# Designing an antibody Fv against ribosomal protein L7ae

The target was 50S ribosomal protein L7ae from unclassified Eubacteriales: MLENKIYSMLSLCQRAGKLCSGSFTCEKAIKNGKCKVLIIAEDVTGNTKPDFENMCKYYKVPMYTFSSKEKLGKYIGKSERAVVGIMDNNFATKIEGMLKQV

The starting Fv, with heavy and light chains each numbered sequentially: VH: EVQLVQSGAEVKKPGESLRISCKGSGYTSTNQIIEWVRQMPGKGLEWMGDISPQRSASNYSPSFQGHVTISADKSISTAYLQWSSLKASDTAMYYCARGDEKTDISLAYWGQGTLVTVSS VL: DIVMTQTPLSLPVTPGEPASISCKSSQSLYFGLYNADLLTWYLQKPGQSPQLLIYWASKRFSGVPDRFSGSGSGTDFTLKISRVEAEDVGVYYCQNRYKAPRTFGQGTKLEIK

A model of the two together, with the target as the first chain:
């Protein structure tokens, strides 16, 4: 199933040290150019989504809504995560290609 | 000490090209965004756009999109504002500005301004 | 685009008296990640470049006298000068720092009467 492939790639990206997670860490990675693709959970609330939409638009980082906070955390071995960022071009190309088909 | 030094005043005719510069000094990071602000004679401040030298990426106000180009050369800590074809309505004072590392998102440091006069 | 509306546009003040300038934005300037309103105030003294006064709606920049204070949240902001001095003459601008374009208010010209 396509979603399971995305989760597997996120897990691999995390183990390779090429994934950032959490709002503060992802904000820094967006601003310094290390974040190539941003993923935001579907169940975020409050200002998280508009804040990251504005940042990603300004810094020209592709952004996708996918999964839940619980699952994003689970598949990277962490607690709940509102956002994760892909910091490698090769991982970003593959993951973005899958995200466009969800 | 942070300083932004802009190129000198310019007198031009409509249709001519122009590039003005903003050179920064006195800070340890060359990654700060440089922003350009126009002030027409007797008028208020207008945000024109900005550039991230680290990302080589520019953002423009819709009012200036396609009329000006913002660029940078981070090897010499310099940002540029340029026109391919000036109009009389481009007569204005042009400021560059950047943020303080502590305030990050506010314009703490301003250049002295470059007066551009465009007349037939 | 976020529209920034300042009132008044002209503000004559007797030296030693307080002054107050309103800035309203067409959208909220609140940035949840910083828990701050990204509203900035500048002063442009006659013949000078603008200078930063207040950032994050209420924080004074280094070297700004404590007679200047900023307040407000969301869409409604105020700059106050507790006692106006002659050196405070100039044009005051608010600016949206929440998102691009980073629009300015029209300016408020403070004059001594």
């Amino acid at each position: 199933m396509l979603e399971n492939k995305i989760y597997s790639m996120l897990s691999l990206c995390q183990r390779a040290g090429k994934l950032c997670s959490g709002s503060f860490t992802c904000e820094k990675a967006i601003k310094n150019g290390k974040c190539k693709v941003l993923i935001i959970a579907e169940d975020v609330t409050g200002n998280t989504k508009p804040d990251f939409e504005n940042m990603c638009k300004y810094y020209k980082v592709p952004m996708y809504t996918f999964s839940s906070k619980e699952k994003l955390g689970k598949y990277i071995g962490k607690s709940e995560r509102a956002v994760v960022g892909i910091m490698d071009n090769n991982f970003a190309t593959k993951i973005e290609g899958m995200l466009k088909q969800v | 000490e942070v300083q932004l030094v802009q190129s000198g005043a310019e007198v031009k005719k409509p249709g001519e090209s122009l590039r003005i510069s903003c050179k920064g000094s006195g800070y340890t990071s060359t990654n700060q965004i440089i922003e350009w602000v126009r002030q027409m004679p007797g008028k208020g401040l207008e945000w024109m756009g900005d550039i991230s030298p680290q990302r080589s990426a520019s953002n423009y106000s819709p009012s200036f999109q396609g009329h000006v180009t913002i660029s940078a050369d981070k090897s010499i800590s310099t940002a540029y504002l340029q026109w391919s074809s000036l109009k009389a309505s481009d007569t204005a004072m042009y400021y560059c500005a950047r943020g303080d590392e502590k305030t990050d998102i506010s314009l703490a440091y301003w250049g002295q301004g470059t007066l551009v006069t465009v007349s037939s | 685009d976020i529209v920034m509306t300042q009132t008044p546009l002209s503000l004559p003040v007797t030296p030693g008296e307080p002054a107050s300038i309103s800035c309203k934005s067409s959208q909220s300037l609140y940035f949840g990640l910083y828990n701050a309103d990204l509203l900035t105030w500048y002063l442009q003294k006659p013949g000078q470049s603008p200078q930063l006064l207040i950032y994050w709606a209420s924080k004074r920049f280094s070297g700004v006298p404590d007679r200047f204070s900023g307040s407000g949240s969301g869409t409604d902001f105020t700059l106050k000068i507790s006692r106006v001095e002659a050196e405070d003459v100039g044009v005051y601008y608010c600016q949206n720092r929440y998102k691009a374009p980073r629009t300015f208010g029209q300016g408020t010209k403070l004059e001594i009467k």

All structures and binding effects here are model predictions, and experiments might show something different.

## Heavy N59M

Heavy N59M, in CDR-H2, made a better predicted binder. The asparagine had packed on target Y58 and hydrogen-bonded to its backbone and to target K60. Methionine gave up those bonds and lay against target K57, whose long aliphatic stem suits a flexible, nonpolar partner.

The neighbors rearranged too. Heavy D50 left target Y58 for a salt bridge with K60, heavy S52 packed on that lysine, and heavy E35 took over the hydrogen bond to Y58. Heavy Q54 lost its bond to the backbone of target N32. The gain may have owed as much to this reshuffling as to the methionine itself. This design became the parent sequence.

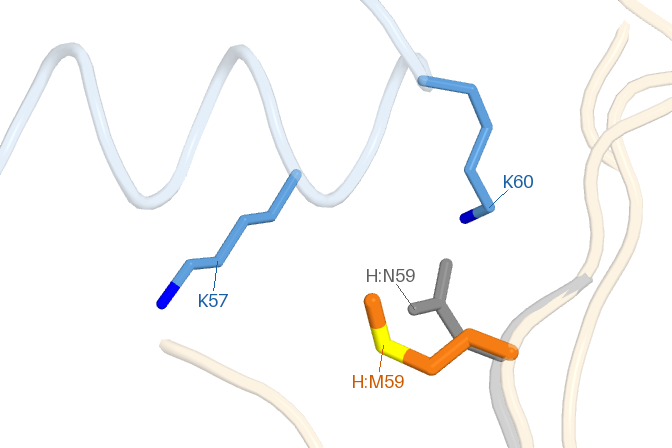
Heavy N59M near target K57 and K60, with the old binder laid onto the new pose, the old side chain gray, the new one orange and target residues blue. Dashes in these pictures mark polar contacts in a single prediction; the description keeps to bonds found in a majority of the models.

## Light G32S

Light G32S left computed binding about the same. The CDR-L1 glycine had hydrogen-bonded to target D51 through its backbone. Serine kept that bond, added one from its hydroxyl and touched target N47. Such bonds may do little more than replace those made to water, and the mutation was not kept.

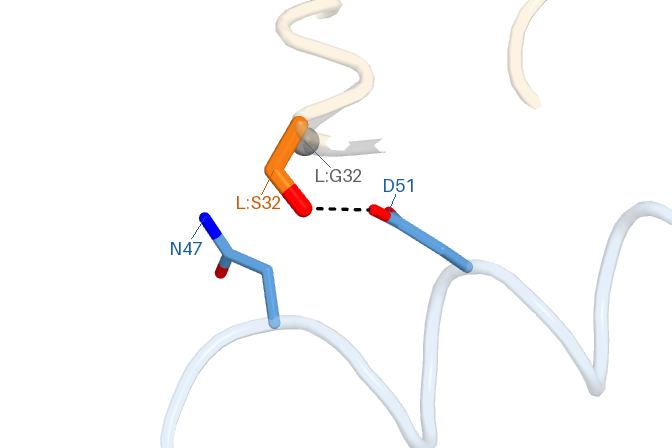
Light G32S beside target N47 and D51.

## Heavy A57K/light Y34E

With heavy A57K/light Y34E, computed binding went down sharply. In the parent sequence, heavy A57 had packed on target K60, and light Y34 on target E27 and M55. The variant could not be placed reliably, so its contacts were unknown. Each mutation could have brought like charges together, lysine near K60 and glutamate near E27, but this design could not separate their effects. The pair was dropped.

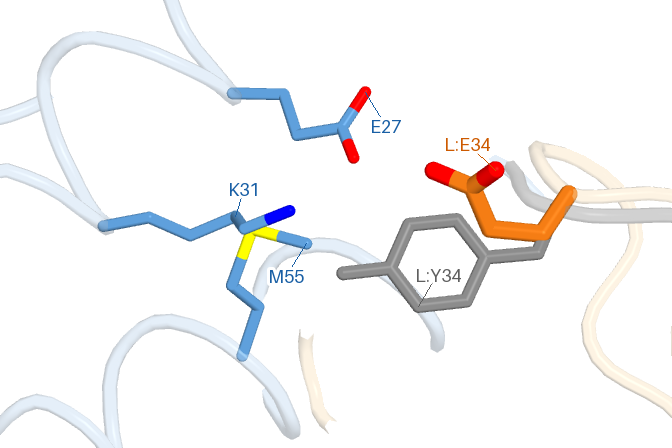
Light Y34E near target E27, K31 and M55, with the variant laid onto the earlier design's pose.

## Light R102F

Light R102F, in CDR-L3, was predicted to bind more tightly. Both arginine and phenylalanine packed on target Y58, but the ring probably offered a better-fitting surface with no charge to bury. Nearby, light Y98 gained a backbone hydrogen bond to target N54, and light L33 shifted its packing from target D51 toward S23. The parent sequence now carried heavy N59M/light R102F.

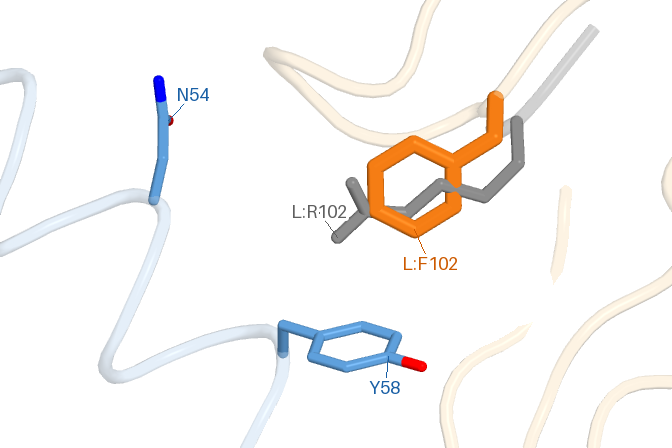
Light R102F with target N54 and Y58.

## Light G32F/Y34R

Light G32F/Y34R ranked about level with the parent sequence. Phenylalanine preserved the backbone bond to target D51 and packed on N47. Light Y34 had hydrogen-bonded to both target E27 and K31, whereas arginine formed a salt bridge with E27 but sat close to the positive K31. Attraction and repulsion may have canceled at this mixed-charge patch, and neither mutation was retained.

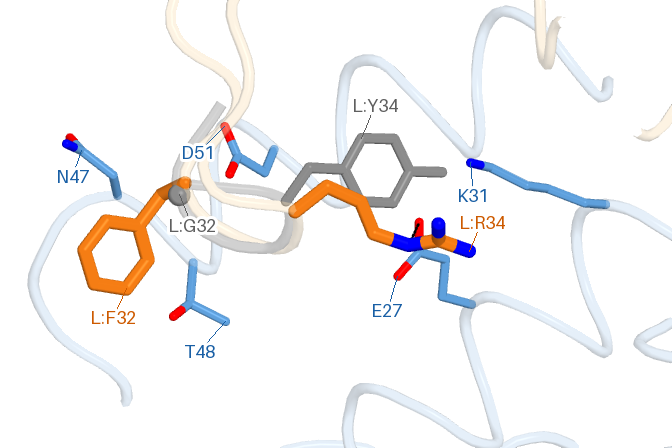
Light G32F/Y34R among target E27, K31, N47, T48 and D51.

## Heavy K102P

Heavy K102P made no real difference to predicted binding. Neither the lysine nor the proline held a steady contact with the target, so this CDR-H3 position seemed to tolerate a neutral, rigid residue without profiting from it. The lysine stayed.

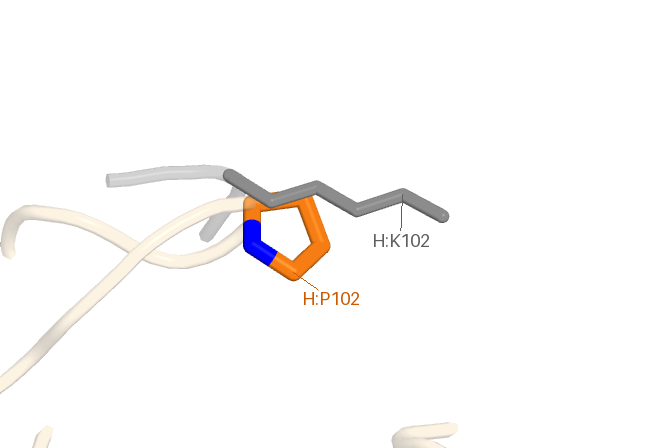
Heavy K102P, with no target residue close enough to be drawn.

## Heavy N31L

Computed binding held steady with heavy N31L. The CDR-H1 asparagine had hydrogen-bonded to the backbone of target I30 and K31 and packed along K31, N32 and G33. Leucine cannot make those side-chain bonds and settled against target Y59 instead. The nonpolar contact apparently made up for the polar ones, and the parent sequence was unchanged.

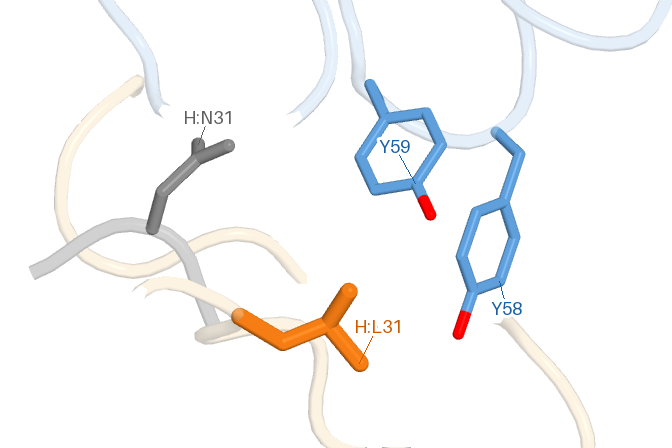
Heavy N31L near target Y58 and Y59, with the old binder laid onto the new pose.

## Light Y30M

Light Y30M ranked neither better nor worse. The tyrosine had rested on target N47, while methionine only grazed N47 and D51. That packing seemed to contribute little, and the mutation was set aside.

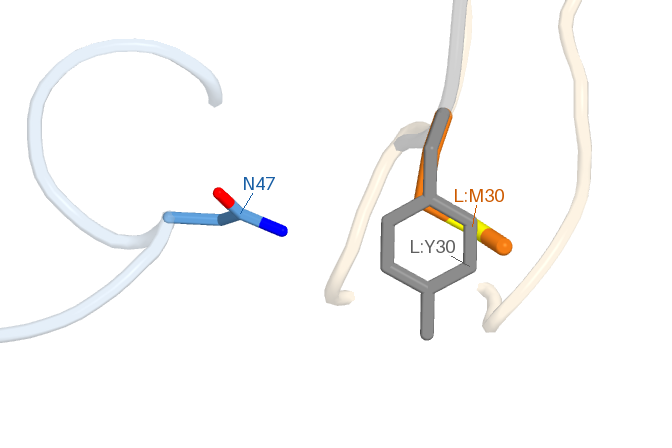
Light Y30M next to target N47.

## Light Y98S

Light Y98S was a poorer predicted binder. The CDR-L3 tyrosine had hydrogen-bonded to target D51, packed on N54 and bonded to N54 through its backbone. Serine also has a hydroxyl, but on a far shorter side chain, and it made only glancing contact with N54. CDR-L1 shifted as well, with light Y34 losing its bond to target E27. Both the reach and the bulk of the tyrosine probably mattered, and it was retained.

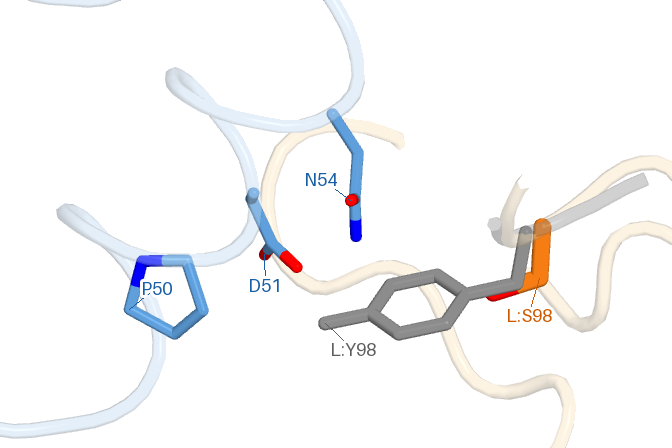
Light Y98S with target P50, D51 and N54.

## Light L33D

Light L33D was expected to hurt binding badly. The leucine had packed on target S23 and E27 while its backbone hydrogen-bonded to D51. No dependable pose emerged for the variant. Aspartate would have removed nonpolar surface and put a negative charge between two acidic target residues, a plausible reason for the loss. The mutation was discarded.

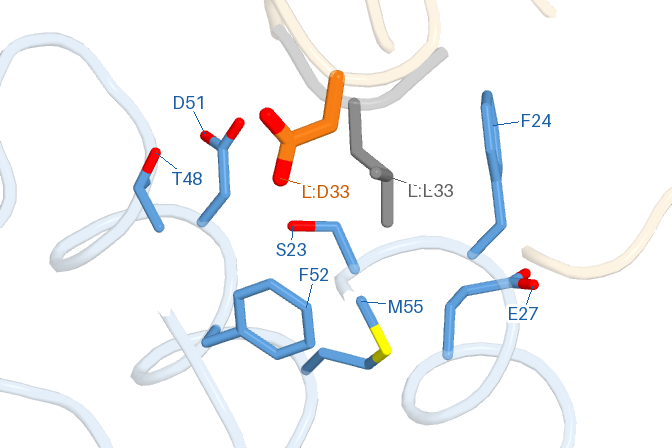
Light L33D near target S23, F24, E27, D51, F52 and M55, with the variant laid onto the earlier design's pose.

## Light Y98F/K99R

Light Y98F/K99R was predicted to bind more weakly. Phenylalanine kept the backbone bond to target N54 but lost the packing there and, lacking a hydroxyl, the bond to D51. Arginine packed on N54 as the lysine had. Because serine at light 98 had also lost the D51 bond, the missing tyrosine was the likelier cause, although K99R was never tested alone. Neither mutation went forward.

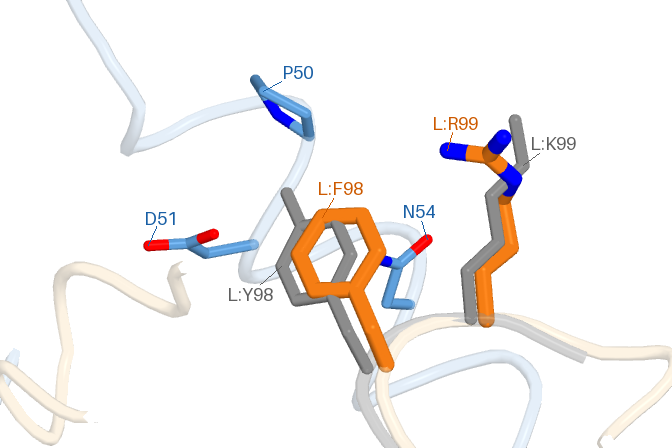
Light Y98F/K99R beside target P50, D51 and N54.

## Light G32Y/F102Y

Light G32Y/F102Y produced no clear change in computed binding. Light Y32 packed on target N47 and hydrogen-bonded to it, with the backbone bond to D51 intact. Light Y102 packed on target Y58 as phenylalanine had. Meanwhile, light L33 and Y34 gave up some contact with target E27 in favor of D51 and M55. Extra contact with N47 had again brought no net gain, and the parent sequence stood.

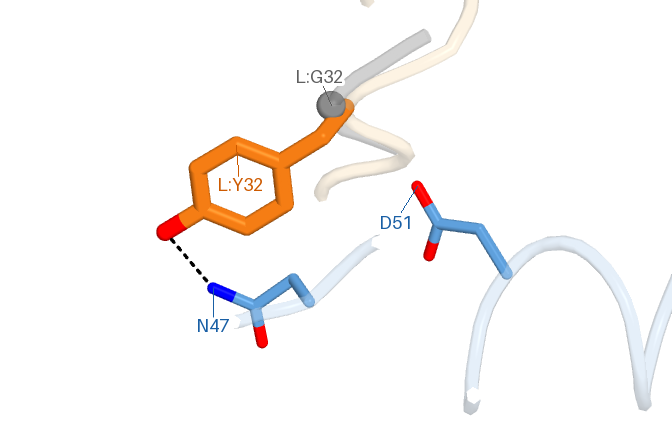
Light G32Y beside target N47 and D51.

## Heavy S52K

Heavy S52K ranked far worse. The small CDR-H2 serine had packed on target K60. Lysine instead lay on target Y58 and Y59 and hydrogen-bonded to the Y58 backbone. The pose shifted, with heavy D50 returning to Y58 and heavy N31 losing its bonds to the backbone of target I30 and K31. A long, positive side chain probably could not share the space beside K60, and the serine was kept.

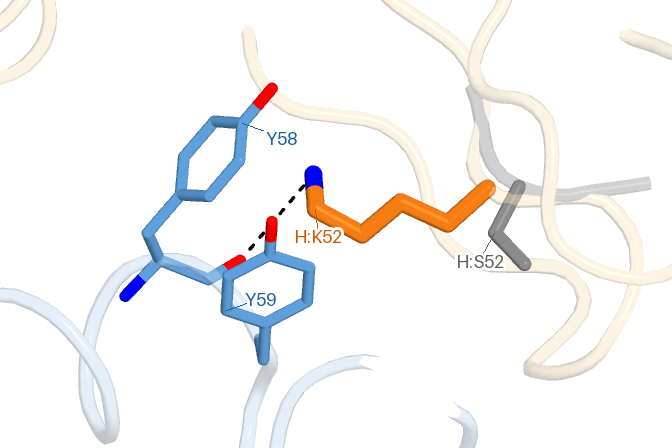
Heavy S52K with target Y58 and Y59, with the old binder laid onto the new pose.

## Heavy I105A/light Y34E

Computed binding went up with heavy I105A/light Y34E. In CDR-H3, isoleucine had packed on target Y58 and Y59, while alanine reached only Y58. The glutamate still packed on target E27, but it lost the tyrosine's hydrogen bonds to E27 and K31 and brought a like charge close to E27. Elsewhere, light R97 gained a hydrogen bond to target Y58, and light F31 gained packing on E27.

The mutated residues' own contacts did not explain the improvement. Both mutations entered the parent sequence. Since Y34E was tolerated here, heavy A57K became the main suspect in the earlier pairing, though that design had also lacked light R102F.

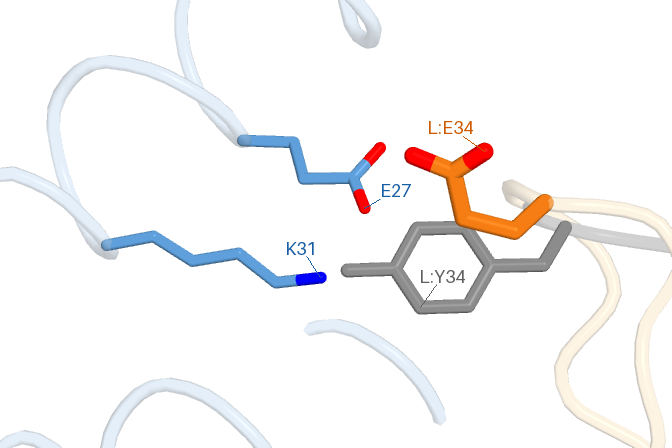
Light Y34E with target E27 and K31.

## Heavy I33G

Heavy I33G was a much poorer predicted binder. The CDR-H1 isoleucine had packed on both target Y58 and Y59, and the variant had no convincing bound position. Glycine probably left a cavity against those rings and may have loosened the local backbone. The mutation was dropped.

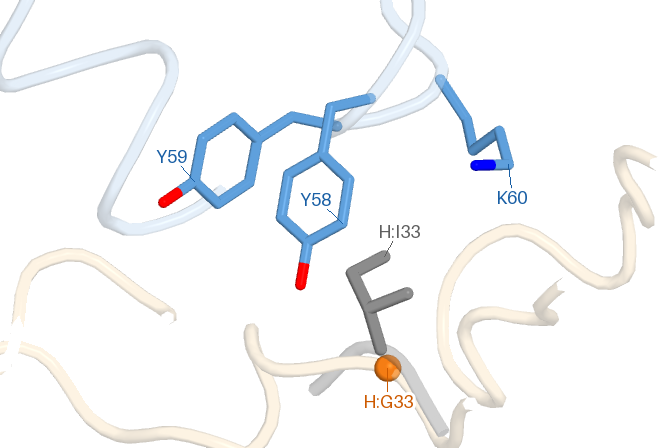
Heavy I33G near target Y58, Y59 and K60, with the variant laid onto the earlier design's pose.

## Heavy D50W

Heavy D50W was predicted to bind far more weakly. The aspartate had formed a salt bridge with target K60, and the variant's placement was too uncertain to read contacts from. Tryptophan removed the lysine's charge partner and may also have been too bulky for the site. The aspartate stayed.

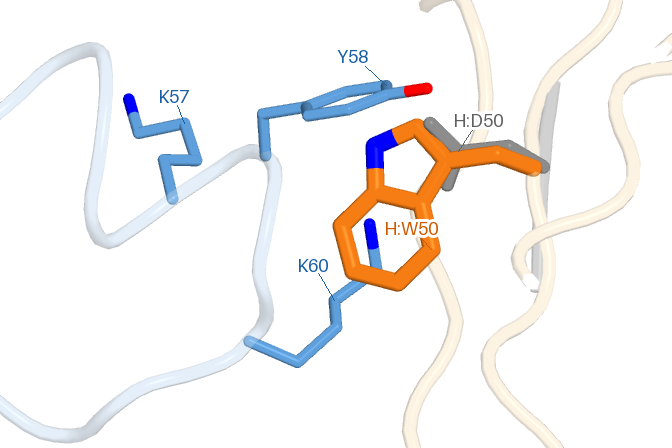
Heavy D50W near target K57, Y58 and K60, with the variant laid onto the earlier design's pose.

## Heavy A105I

Heavy A105I, which restored the original residue, ranked about the same as the parent sequence. Isoleucine regained packing on target Y59 alongside Y58, and light E34 formed a salt bridge with target K31. The contacts of light R97 with Y58 and light F31 with E27 were lost.

With alanine and isoleucine nearly interchangeable, light Y34E probably supplied the earlier gain, perhaps through attraction to K31, although that salt bridge appeared only in this variant. The alanine remained.

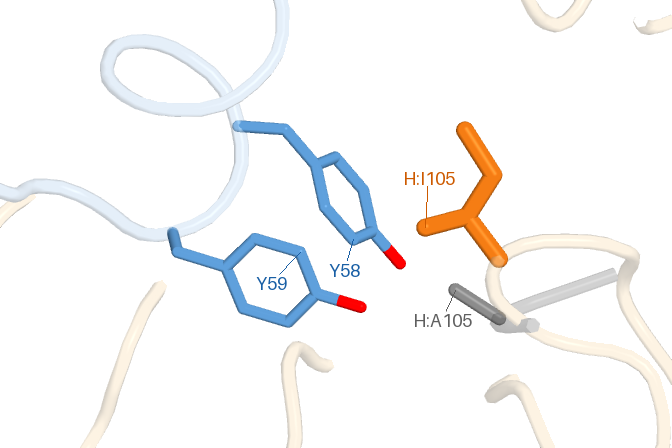
Heavy A105I against target Y58 and Y59.

## The final design

The best design carried heavy N59M/I105A and light Y34E/R102F. It had a confidently modeled interface and was a far better predicted binder than the starting Fv.

Its sequence was: VH: EVQLVQSGAEVKKPGESLRISCKGSGYTSTNQIIEWVRQMPGKGLEWMGDISPQRSASMYSPSFQGHVTISADKSISTAYLQWSSLKASDTAMYYCARGDEKTDASLAYWGQGTLVTVSS VL: DIVMTQTPLSLPVTPGEPASISCKSSQSLYFGLENADLLTWYLQKPGQSPQLLIYWASKRFSGVPDRFSGSGSGTDFTLKISRVEAEDVGVYYCQNRYKAPFTFGQGTKLEIK

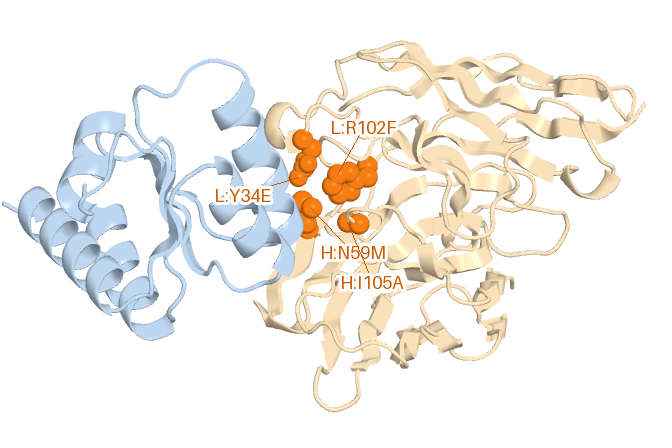
The final complex, with the target pale blue, the binder pale orange and the side chains that differ from the start shown as orange spheres.

## What this target wants from a binder

The predictions favored nonpolar packing around target Y58 and Y59, with a substantial side chain such as isoleucine at heavy 33 and an aromatic ring at light 102. Beside target K57 and K60, they favored methionine at heavy 59, aspartate at heavy 50 and a small residue at heavy 52. At target D51 and N54, they preferred tyrosine at light 98, with leucine at light 33 nearby. Glutamate appeared to suit light 34, near target K31, despite the neighboring E27.

Heavy 31, 102 and 105 and light 30 and 32 tolerated the substitutions tried, with little predicted effect. The predictions argued against lysines beside target K60, a bulky replacement for heavy D50, an acidic residue at light 33, and stripping away the side chain of heavy I33 or light Y98.